Designing an antibody against Q0ATU2

How can an antibody grip a surface crowded with arginine and lysine? These side chains are flexible, positively charged and comfortable in water, so a binder must repay the cost of pinning them down and displacing that water. This is the problem posed by our target, the protein with UniProt accession Q0ATU2.

Target sequence: MLDKKARIRTSREYRNVFEKGKRLSGRFLIIYYVENALDNNRFGFITNKKIGMAVIRNRIKRQLRAIVREYQGQVKNKHDIVLVARAGIGKSSFEGMEKDYIAIMKKAGLFARNANKID

Starting antibody Fv: VH: QVQLVQSGAEVKKPGASVKVSCKASGYTFTEYDINWVRQATGQGLEWMGWMNPDSGNTGYAQKFQGRVTMTRNTSISTAYMELSSLRSEDTAVYYCAKDLSYYETSYFDYWGQGTTVTVSS VL: QSVLTQPPSVSAAPGQKVTISCSGSSSNIGDNYVSWYQQLPGTAPKLLIYDNDKRPSGIPDRFSGSKSGTSATLGITGLQTGDEADYYCGTWDSSLSAEYVFGGGTKLTVL

The predicted pose of the binder on its target:
């Protein structure tokens, strides 16, 4: 589970990322990211009720949080990062989401050097 | 600043339909869902469904599926809830509420004043 | 029968502290954020607590929320006669027929 200070919590914080941040699309995910003024990263997740049934949305949310937690120590600090689940994500596997996350984060330049798990 | 203003009280006979309006101001109407919640006299809150004003998509509580229709007119920032085949147990105050479903949480931060619907035989 | 269980009533004297419980399951309180709503007599509900423990602007800090496992708790300190109201917990239920659910409500009496 992500630490409390590593979470984007307020509407204002989410809006700042969407309005000021960069956007990259993957197969199952879109990320929005922006530098913050903290010593740490913060993560947000968008899996609203329109993606599908609540069971599917909750599974996806848990899987994305687990993926982020696994790689969070390899992410360059001082970023607010919002993961938005795309409509087709319900058909993905955990491994598919993980590969997509790694690919997007590499493309964004957000992984620190020598991130062993992503190789 | 954010305000949801609902249409006036209605008295209906069993078997009729009622359509309640909810006019939004003070925010961008299409960015947030409108939810409908009802409350019979002396009873608790009962969620009826949500409507996305941008797409027109809806999600209804199973109890009301087939009897409720939620719509909107974006040009006047107004949401509507229509309940058909009314029964005496549909007598309640009906509320519209603004939803933050764009984020991973869902809660109703602003509520209309309520519309009393009385179904009398 | 509410999906979320609240005591029907609680009471305490002015200046005292009260807690209101909300008991649910893994598919609602366990997996989802909890909100609390205050309904003063004859008025629409008002958002009191969101995201388990956050207060919207204008809600005093004597109102607090918490969540543990499948239960949530609203705390009110420094009770005032104006706090006399009905209080509802609410959250998303992630079961097959995904719906928003409210607790049955708790009537707070300030004696």
């Amino acid at each position: 589970m992500l630490d409390k200070k590593a979470r984007i919590r307020t509407s204002r914080e989410y809006r700042n990322v969407f309005e000021k941040g960069k956007r990259l699309s993957g197969r199952f995910l879109i990320i929005y990211y922006v530098e913050n003024a903290l010593d740490n990263n913060r993560f947000g997740f968008i899996t609203n009720k329109k993606i599908g049934m609540a069971v599917i949305r909750n599974r996806i949310k848990r899987q994305l949080r687990a993926i982020v937690r696994e790689y969070q120590g390899q992410v360059k600090n001082k970023h607010d990062i919002v993961l938005v689940a795309r409509a087709g994500i319900g058909k993905s596997s955990f491994e598919g989401m993980e590969k997509d996350y790694i690919a997007i984060m590499k493309k964004a330049g957000l992984f620190a050097r020598n991130a062993n798990k992503i190789d | 600043q954010v305000q949801l203003v609902q249409s006036g009280a209605e008295v209906k006979k069993p078997g009729a339909s009622v359509k309640v309006s909810c006019k939004a101001s003070g925010y961008t109407f299409t960015e947030y869902d409108i939810n409908w919640v009802r409350q019979a006299t002396g009873q608790g809150l009962e969620w009826m469904g949500w409507m996305n004003p941008d797409s027109g998509n809806t999600g209804y509580a199973q109890k009301f599926q087939g009897r409720v229709t939620m719509t909107r007119n974006t040009s006047i920032s107004t949401a509507y809830m229509e309940l058909s085949s009314l029964r005496s147990e549909d007598t309640a105050v009906y509320y519209c509420a603004k939803d933050l479903s764009y984020y991973e949480t869902s809660y109703f931060d602003y509520w209309g004043q309520g519309t009393t619907v009385t179904v009398s035989s | 029968q509410s999906v979320l269980t609240q005591p029907p009533s609680v009471s305490a004297a002015p200046g005292q502290k009260v807690t209101i419980s909300c008991s649910g399951s893994s598919s609602n309180i366990g997996d989802n954020y909890v909100s609390w709503y205050q309904q003063l007599p004859g008025t629409a509900p008002k958002l009191l607590i969101y995201d388990n423990d956050k207060r919207p602007s204008g809600i005093p800090d004597r109102f607090s929320g918490s969540k543990s496992g499948t239960s949530a708790t609203l705390g009110i300190t420094g009770l005032q006669t104006g706090d006399e109201a009905d209080y509802y917990c609410g959250t998303w239920d992630s079961s097959l027929s995904a719906e928003y659910v409210f607790g049955g409500g708790t009537k707070l009496t300030v004696l």

Every structure and verdict here is computed, and none rests on a measured affinity. H: and L: mark the binder's heavy and light chains, numbered sequentially along each, and unprefixed residues belong to the target. Each round is compared with the baseline, the best design so far.

1. Q: After H:Y103N and L:S95M, how well does the antibody bind? A: Probably just as poorly as before. The replacements remove a ring from CDR-H3 and add a hydrophobic side chain to CDR-L3, but the antibody cannot be placed reliably on the target with or without them. We keep the starting design.

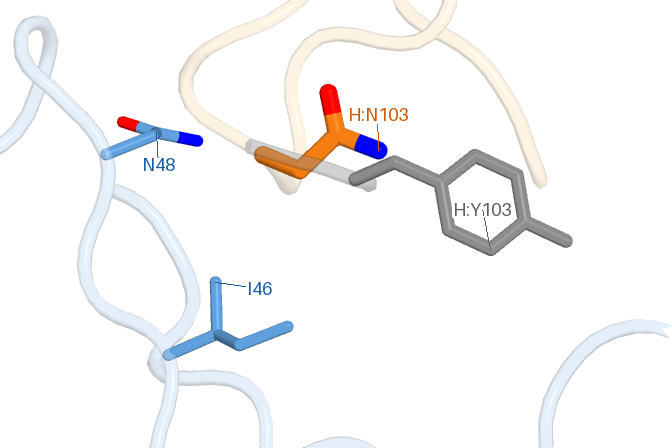
H:Y103N is shown with target I46 and N48, with the old side chain gray, the new one orange and target residues blue. These views use one predicted model apiece and draw its polar contacts as dashes; the description keeps to bonds found in a majority of the models.

2. Q: Are H:E31S and H:D54Y likely to harm binding? A: No, they are likely to help greatly. A well-defined complex now appears. In CDR-H1, H:S31 makes backbone hydrogen bonds with the target's strand residues R23 and S25, while H:Y54 in CDR-H2 lies against loop residues G26 and R27. Notice that two acids have gone, although the target is basic. A broad ring plausibly suits the exposed backbone at a glycine better than a water-loving carboxylate does, but we cannot divide the credit. Both enter the baseline.

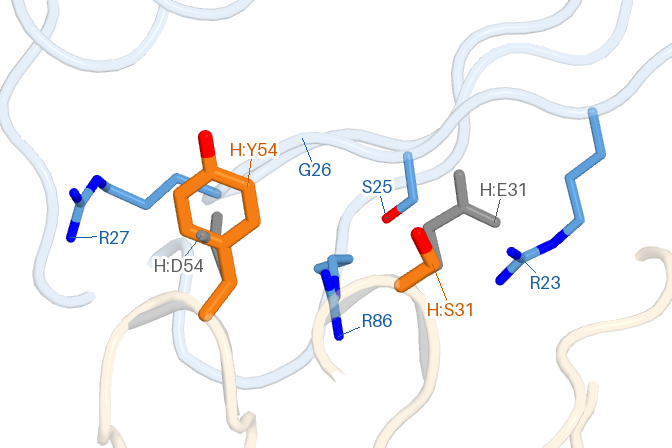
H:D54Y and H:E31S are shown with target R23, S25, G26, R27 and R86.

3. Q: What would you expect H:K98R and H:L100T to do to binding strength? A: Probably weaken it severely. In the baseline's CDR-H3, H:K98 has no lasting target contact and H:L100 only grazes R23 and Y32. Such sparse contacts do not explain why the defined binding mode disappears. Neither replacement is kept.

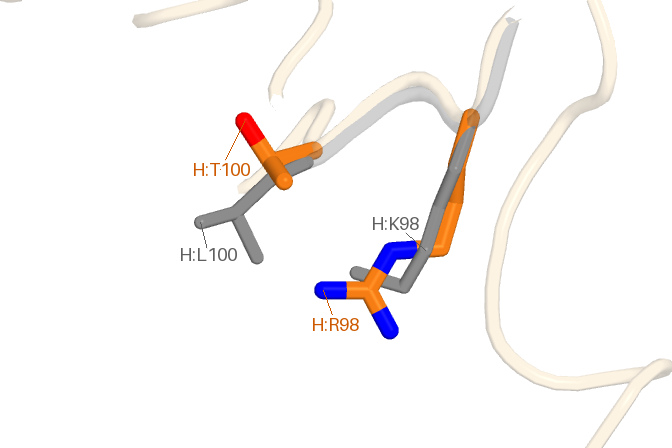
H:L100T and H:K98R are shown in close-up.

4. Q: Are H:M51I, H:K98R and H:S101A expected to increase affinity? A: No, a large decrease is expected, and the placement becomes unreliable. Of the old residues, only H:S101 in CDR-H3 steadily engages the target, through a backbone hydrogen bond with Y32. Alanine retains a backbone, so altered loop shape is a possible cause, though any of the three could contribute. The baseline stands.

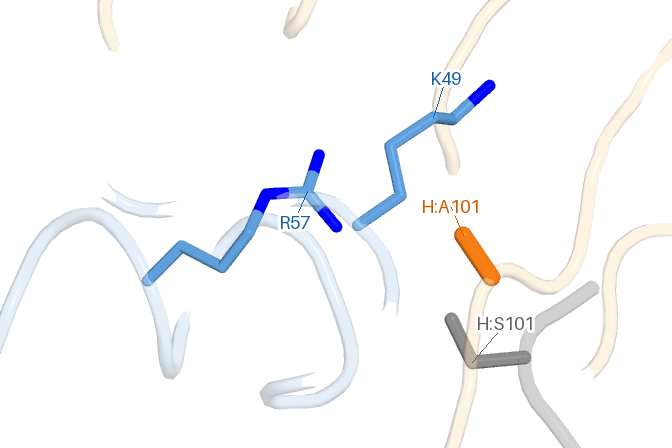
H:S101A is shown with target K49 and R57.

5. Q: Do H:N57D and H:K98R loosen the hold on the target? A: Probably, though this prediction carries some doubt. H:N57 in CDR-H2 hydrogen-bonds to the backbone of G88. Aspartate still rests on G88 but loses that bond, perhaps because it lacks the amide donor. The bond from H:Y102 to E19 also goes, and H:R98 finds no steady partner. We drop both.

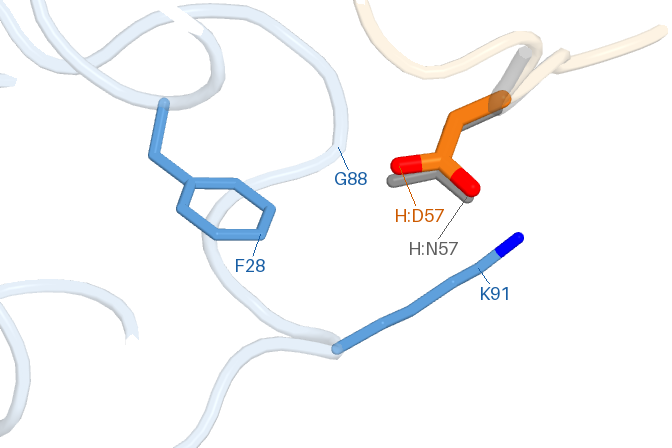
H:N57D is shown with target F28, G88 and K91.

6. Q: Do H:K98R and H:T105Y impair binding? A: Yes, predicted binding suffers badly. H:T105 in CDR-H3 only brushes N48, and the variant has no dependable position on the target. A bulky ring may not fit here, but the two replacements are not separated. The baseline is unchanged.

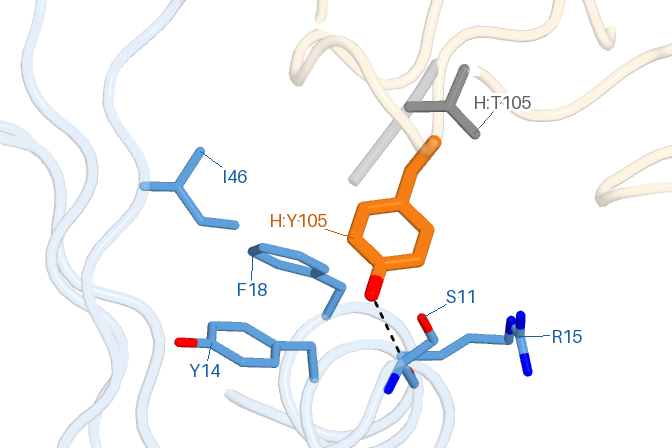
H:T105Y is shown with target S11, Y14, R15, F18 and I46.

7. Q: After H:N52E, H:Y54D, H:S101M and L:D31E, how well does the antibody bind? A: Probably far less well, with no settled complex. Consider how much is disturbed. In the baseline, H:N52 in CDR-H2 hydrogen-bonds to R86 and the backbones of R27 and A87, H:Y54 covers G26 and R27, H:S101 bonds with Y32, and L:D31 in CDR-L1 forms a salt bridge with K49. Extra negative charge apparently cannot substitute for this local fit. All four are discarded.

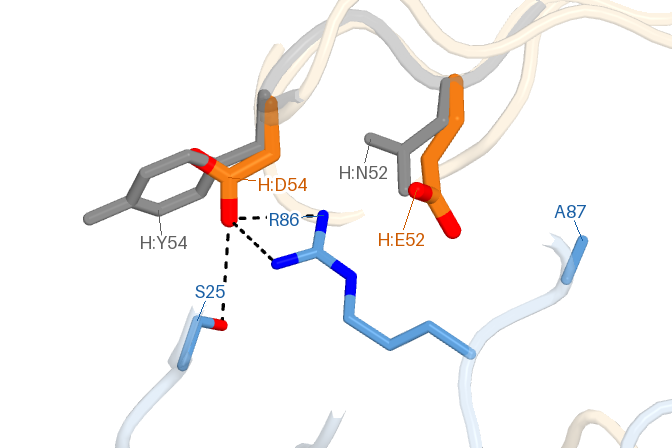
H:Y54D and H:N52E are shown with target S25, R86 and A87.

8. Q: Are H:S31G, H:N57Y, H:K98R, H:L100Y and L:D31T likely to be harmful? A: No, a large benefit is predicted. H:Y57 trades the hydrogen bond to G88 for packing across F28, G88 and K91, where an aromatic neighbour and a lysine's hydrocarbon stem plausibly suit a ring. H:G31 keeps a backbone bond with R23, H:Y100 remains peripheral, and L:T31 holds K49 by hydrogen bonds without the salt bridge. Elsewhere H:Y102 gains contact with R15, while H:Y103 loses its bond to S11 and H:E104 leaves I46. All five are carried forward and share the credit. That includes H:K98R, still without a steady contact, so its presence in earlier setbacks does not make it always harmful.

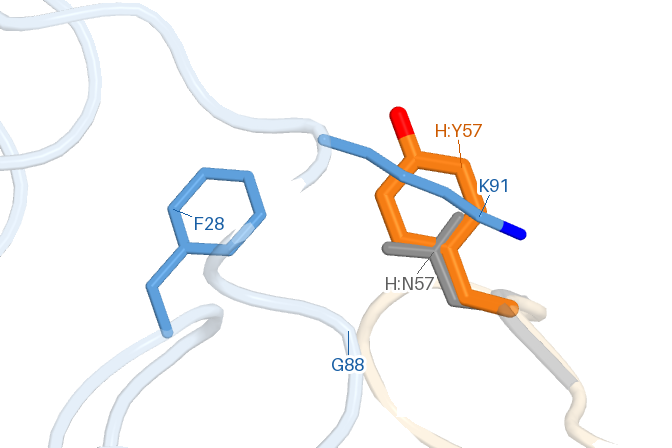
H:N57Y is shown with target F28, G88 and K91.

9. Q: What should H:Y57E and L:T31D do to binding strength, if anything? A: Probably weaken it sharply. Acids replace the ring lying on F28, G88 and K91 and the threonine bonded to K49, and no trustworthy arrangement remains. Lost packing may contribute, but we cannot blame either replacement alone. We keep the baseline.

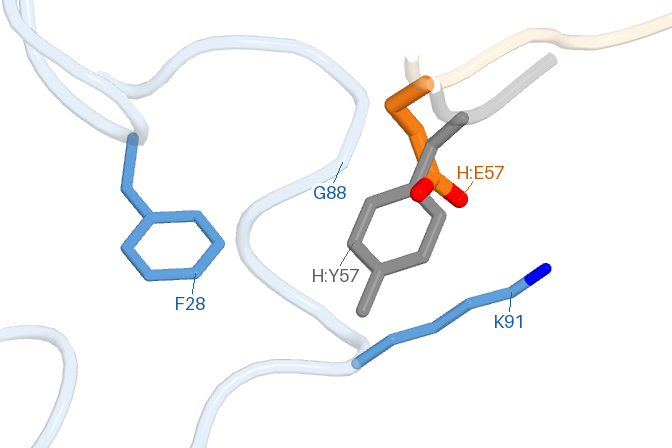
H:Y57E is shown with target F28, G88 and K91.

10. Q: Are H:S101D and L:N32T expected to raise affinity? A: Yes, a slight increase is expected. H:D101 preserves the backbone bond with Y32, settles against I30 and V84, and forms a salt bridge with K50, which may offset the cost of taking a carboxylate out of water. L:T32 in CDR-L1 leans on K49 as the asparagine does. Hydrogen bonds appear from H:T105 to N48 and L:S94 to K49, while H:S106 loses its bond to K50 and L:T31 its backbone bond with K49. These trades may explain why the gain is small. Both join the baseline.

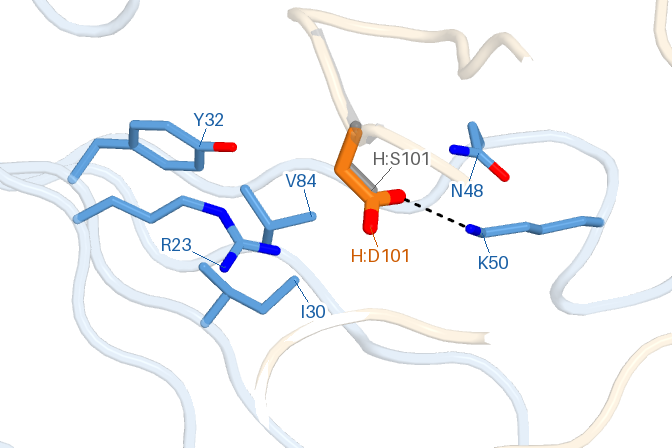
H:S101D is shown with target I30, Y32, K50 and V84.

11. Q: Do H:Y57E and L:S94D reduce the hold on the target? A: No, the predicted hold is about the same. H:E57 gives up F28 but pairs with K91, and L:D94 in CDR-L3 replaces a hydrogen bond to K49 with salt bridges to K49 and R57. H:D33 gains a bridge to K50, while H:T58 loses its backbone bond with K91. Glutamate is thus tolerated here, unlike in round 9, perhaps because new charge pairs compensate. Neither is adopted.

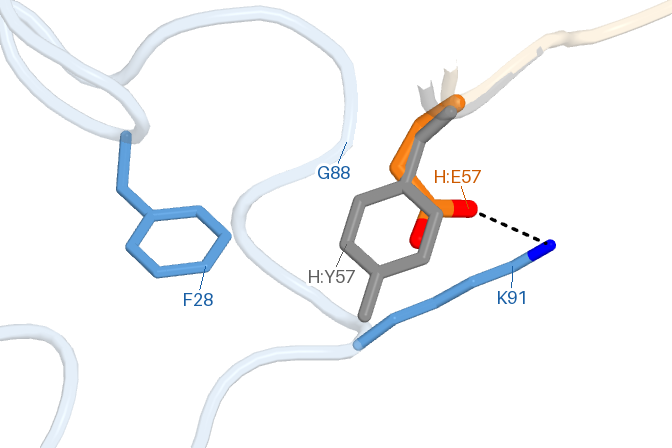
H:Y57E is shown alongside target F28, G88 and K91.

12. Q: Do H:D101S, L:T31N and L:T32N impair binding? A: No, modelled binding is essentially intact. Serine keeps the Y32 bond but surrenders I30, V84 and the K50 bridge. At K49, L:N31 makes a backbone bond and L:N32 only a glancing contact. H:D33 and H:S106 now engage K50, suggesting that this lysine can change partners, and contacts also shift around S25, R86 and G88. The baseline stays.

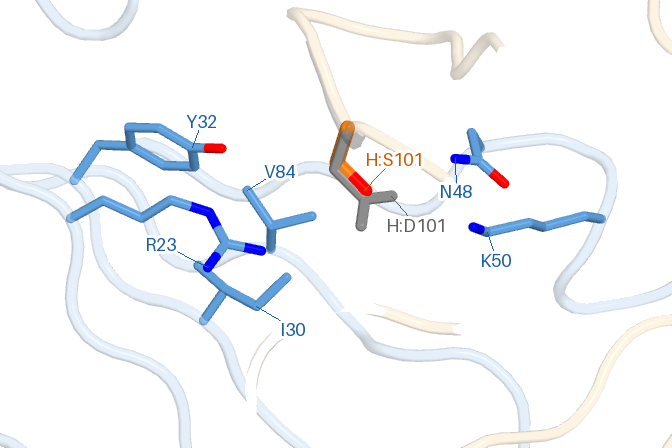
H:D101S is shown with target I30, Y32, K50 and V84.

13. Q: After L:T31D alone, how well does the antibody bind? A: Probably about as well as before. A hydrogen bond to K49 becomes a salt bridge with some packing. The added attraction may be cancelled by the cost of stripping water from the charges. Threonine is retained.

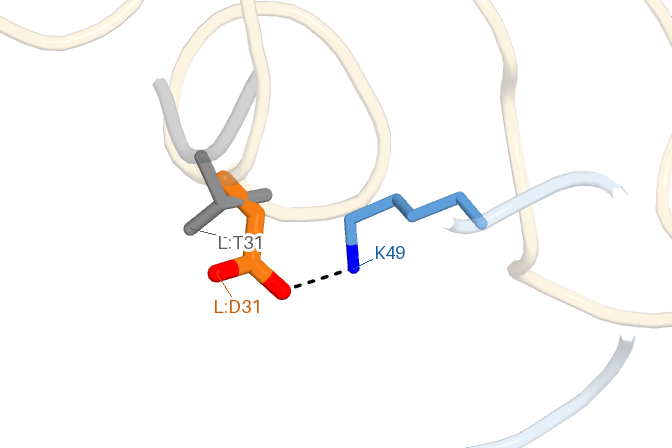
L:T31D is shown with target K49.

14. Q: Is H:T58A likely to harm binding? A: No, it is likely neutral. In CDR-H2, the backbone bond with K91 fades to a light touch. H:N52 and H:S55 also lose their packing on R86 and R27 respectively, and H:T105 its bond with N48. The contacts do not explain why these losses cost so little. Alanine is not adopted.

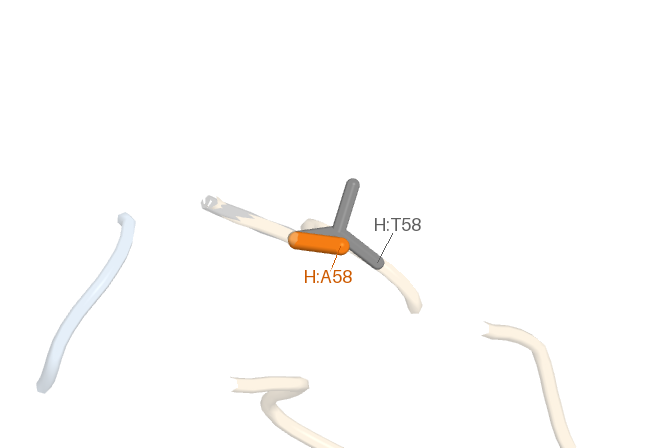
H:T58A is shown in close-up.

15. Q: What would you expect from H:Y110V, L:D53N and L:S94D? A: Probably no real change in binding. Positions H:110 in CDR-H3 and L:53 in CDR-L2 have no persistent target contact before or after. L:D94 again exchanges a hydrogen bond for bridges to K49 and R57, while H:S55 slips off R27. Additional charge pairs here seem to buy little, and the baseline remains.

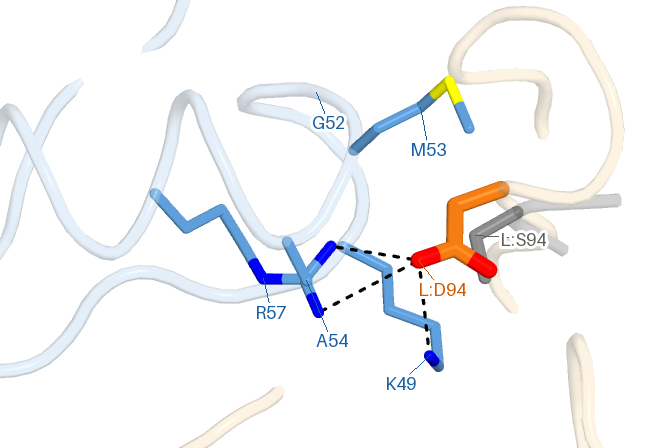
L:S94D is shown with target K49, G52, M53, A54 and R57.

The best design is the one from round 10, predicted to bind far better than the start. It carries H:E31G, H:D54Y, H:N57Y, H:K98R, H:L100Y, H:S101D, L:D31T and L:N32T.

Final sequences: VH: QVQLVQSGAEVKKPGASVKVSCKASGYTFTGYDINWVRQATGQGLEWMGWMNPYSGYTGYAQKFQGRVTMTRNTSISTAYMELSSLRSEDTAVYYCARDYDYYETSYFDYWGQGTTVTVSS VL: QSVLTQPPSVSAAPGQKVTISCSGSSSNIGTTYVSWYQQLPGTAPKLLIYDNDKRPSGIPDRFSGSKSGTSATLGITGLQTGDEADYYCGTWDSSLSAEYVFGGGTKLTVL

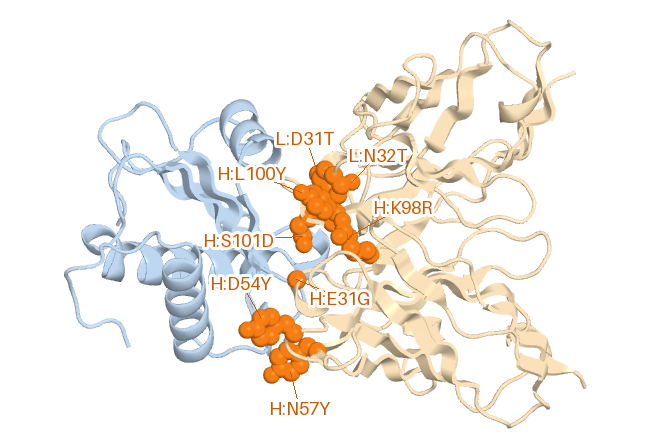
The final complex is shown with the target pale blue, the binder pale orange and side chains that differ from the start as orange spheres.

So what does this target want? The predictions favor tyrosines at H:54 and H:57, covering G26 and R27 and the F28, G88 and K91 patch, although each arrives with other replacements. H:Y102 and H:Y103 similarly cover the helix from S11 to E19. Around these rings, the models favor a small residue at H:31 for backbone bonding with R23, an amide at H:52 for the backbones of R27 and A87, and acids with definite partners: H:D33 with R86, H:D99 with K50, and L:D51 with R15. Aspartate or serine serves at H:101, and K49 accepts neutral polar or acidic partners at L:31 and L:94.

The predictions advise caution over the combinations that put alanine or methionine at H:101, threonine at H:100 or tyrosine at H:105. Above all, they discourage trading CDR-H2's rings and hydrogen-bond donors for acids merely because the target is positive.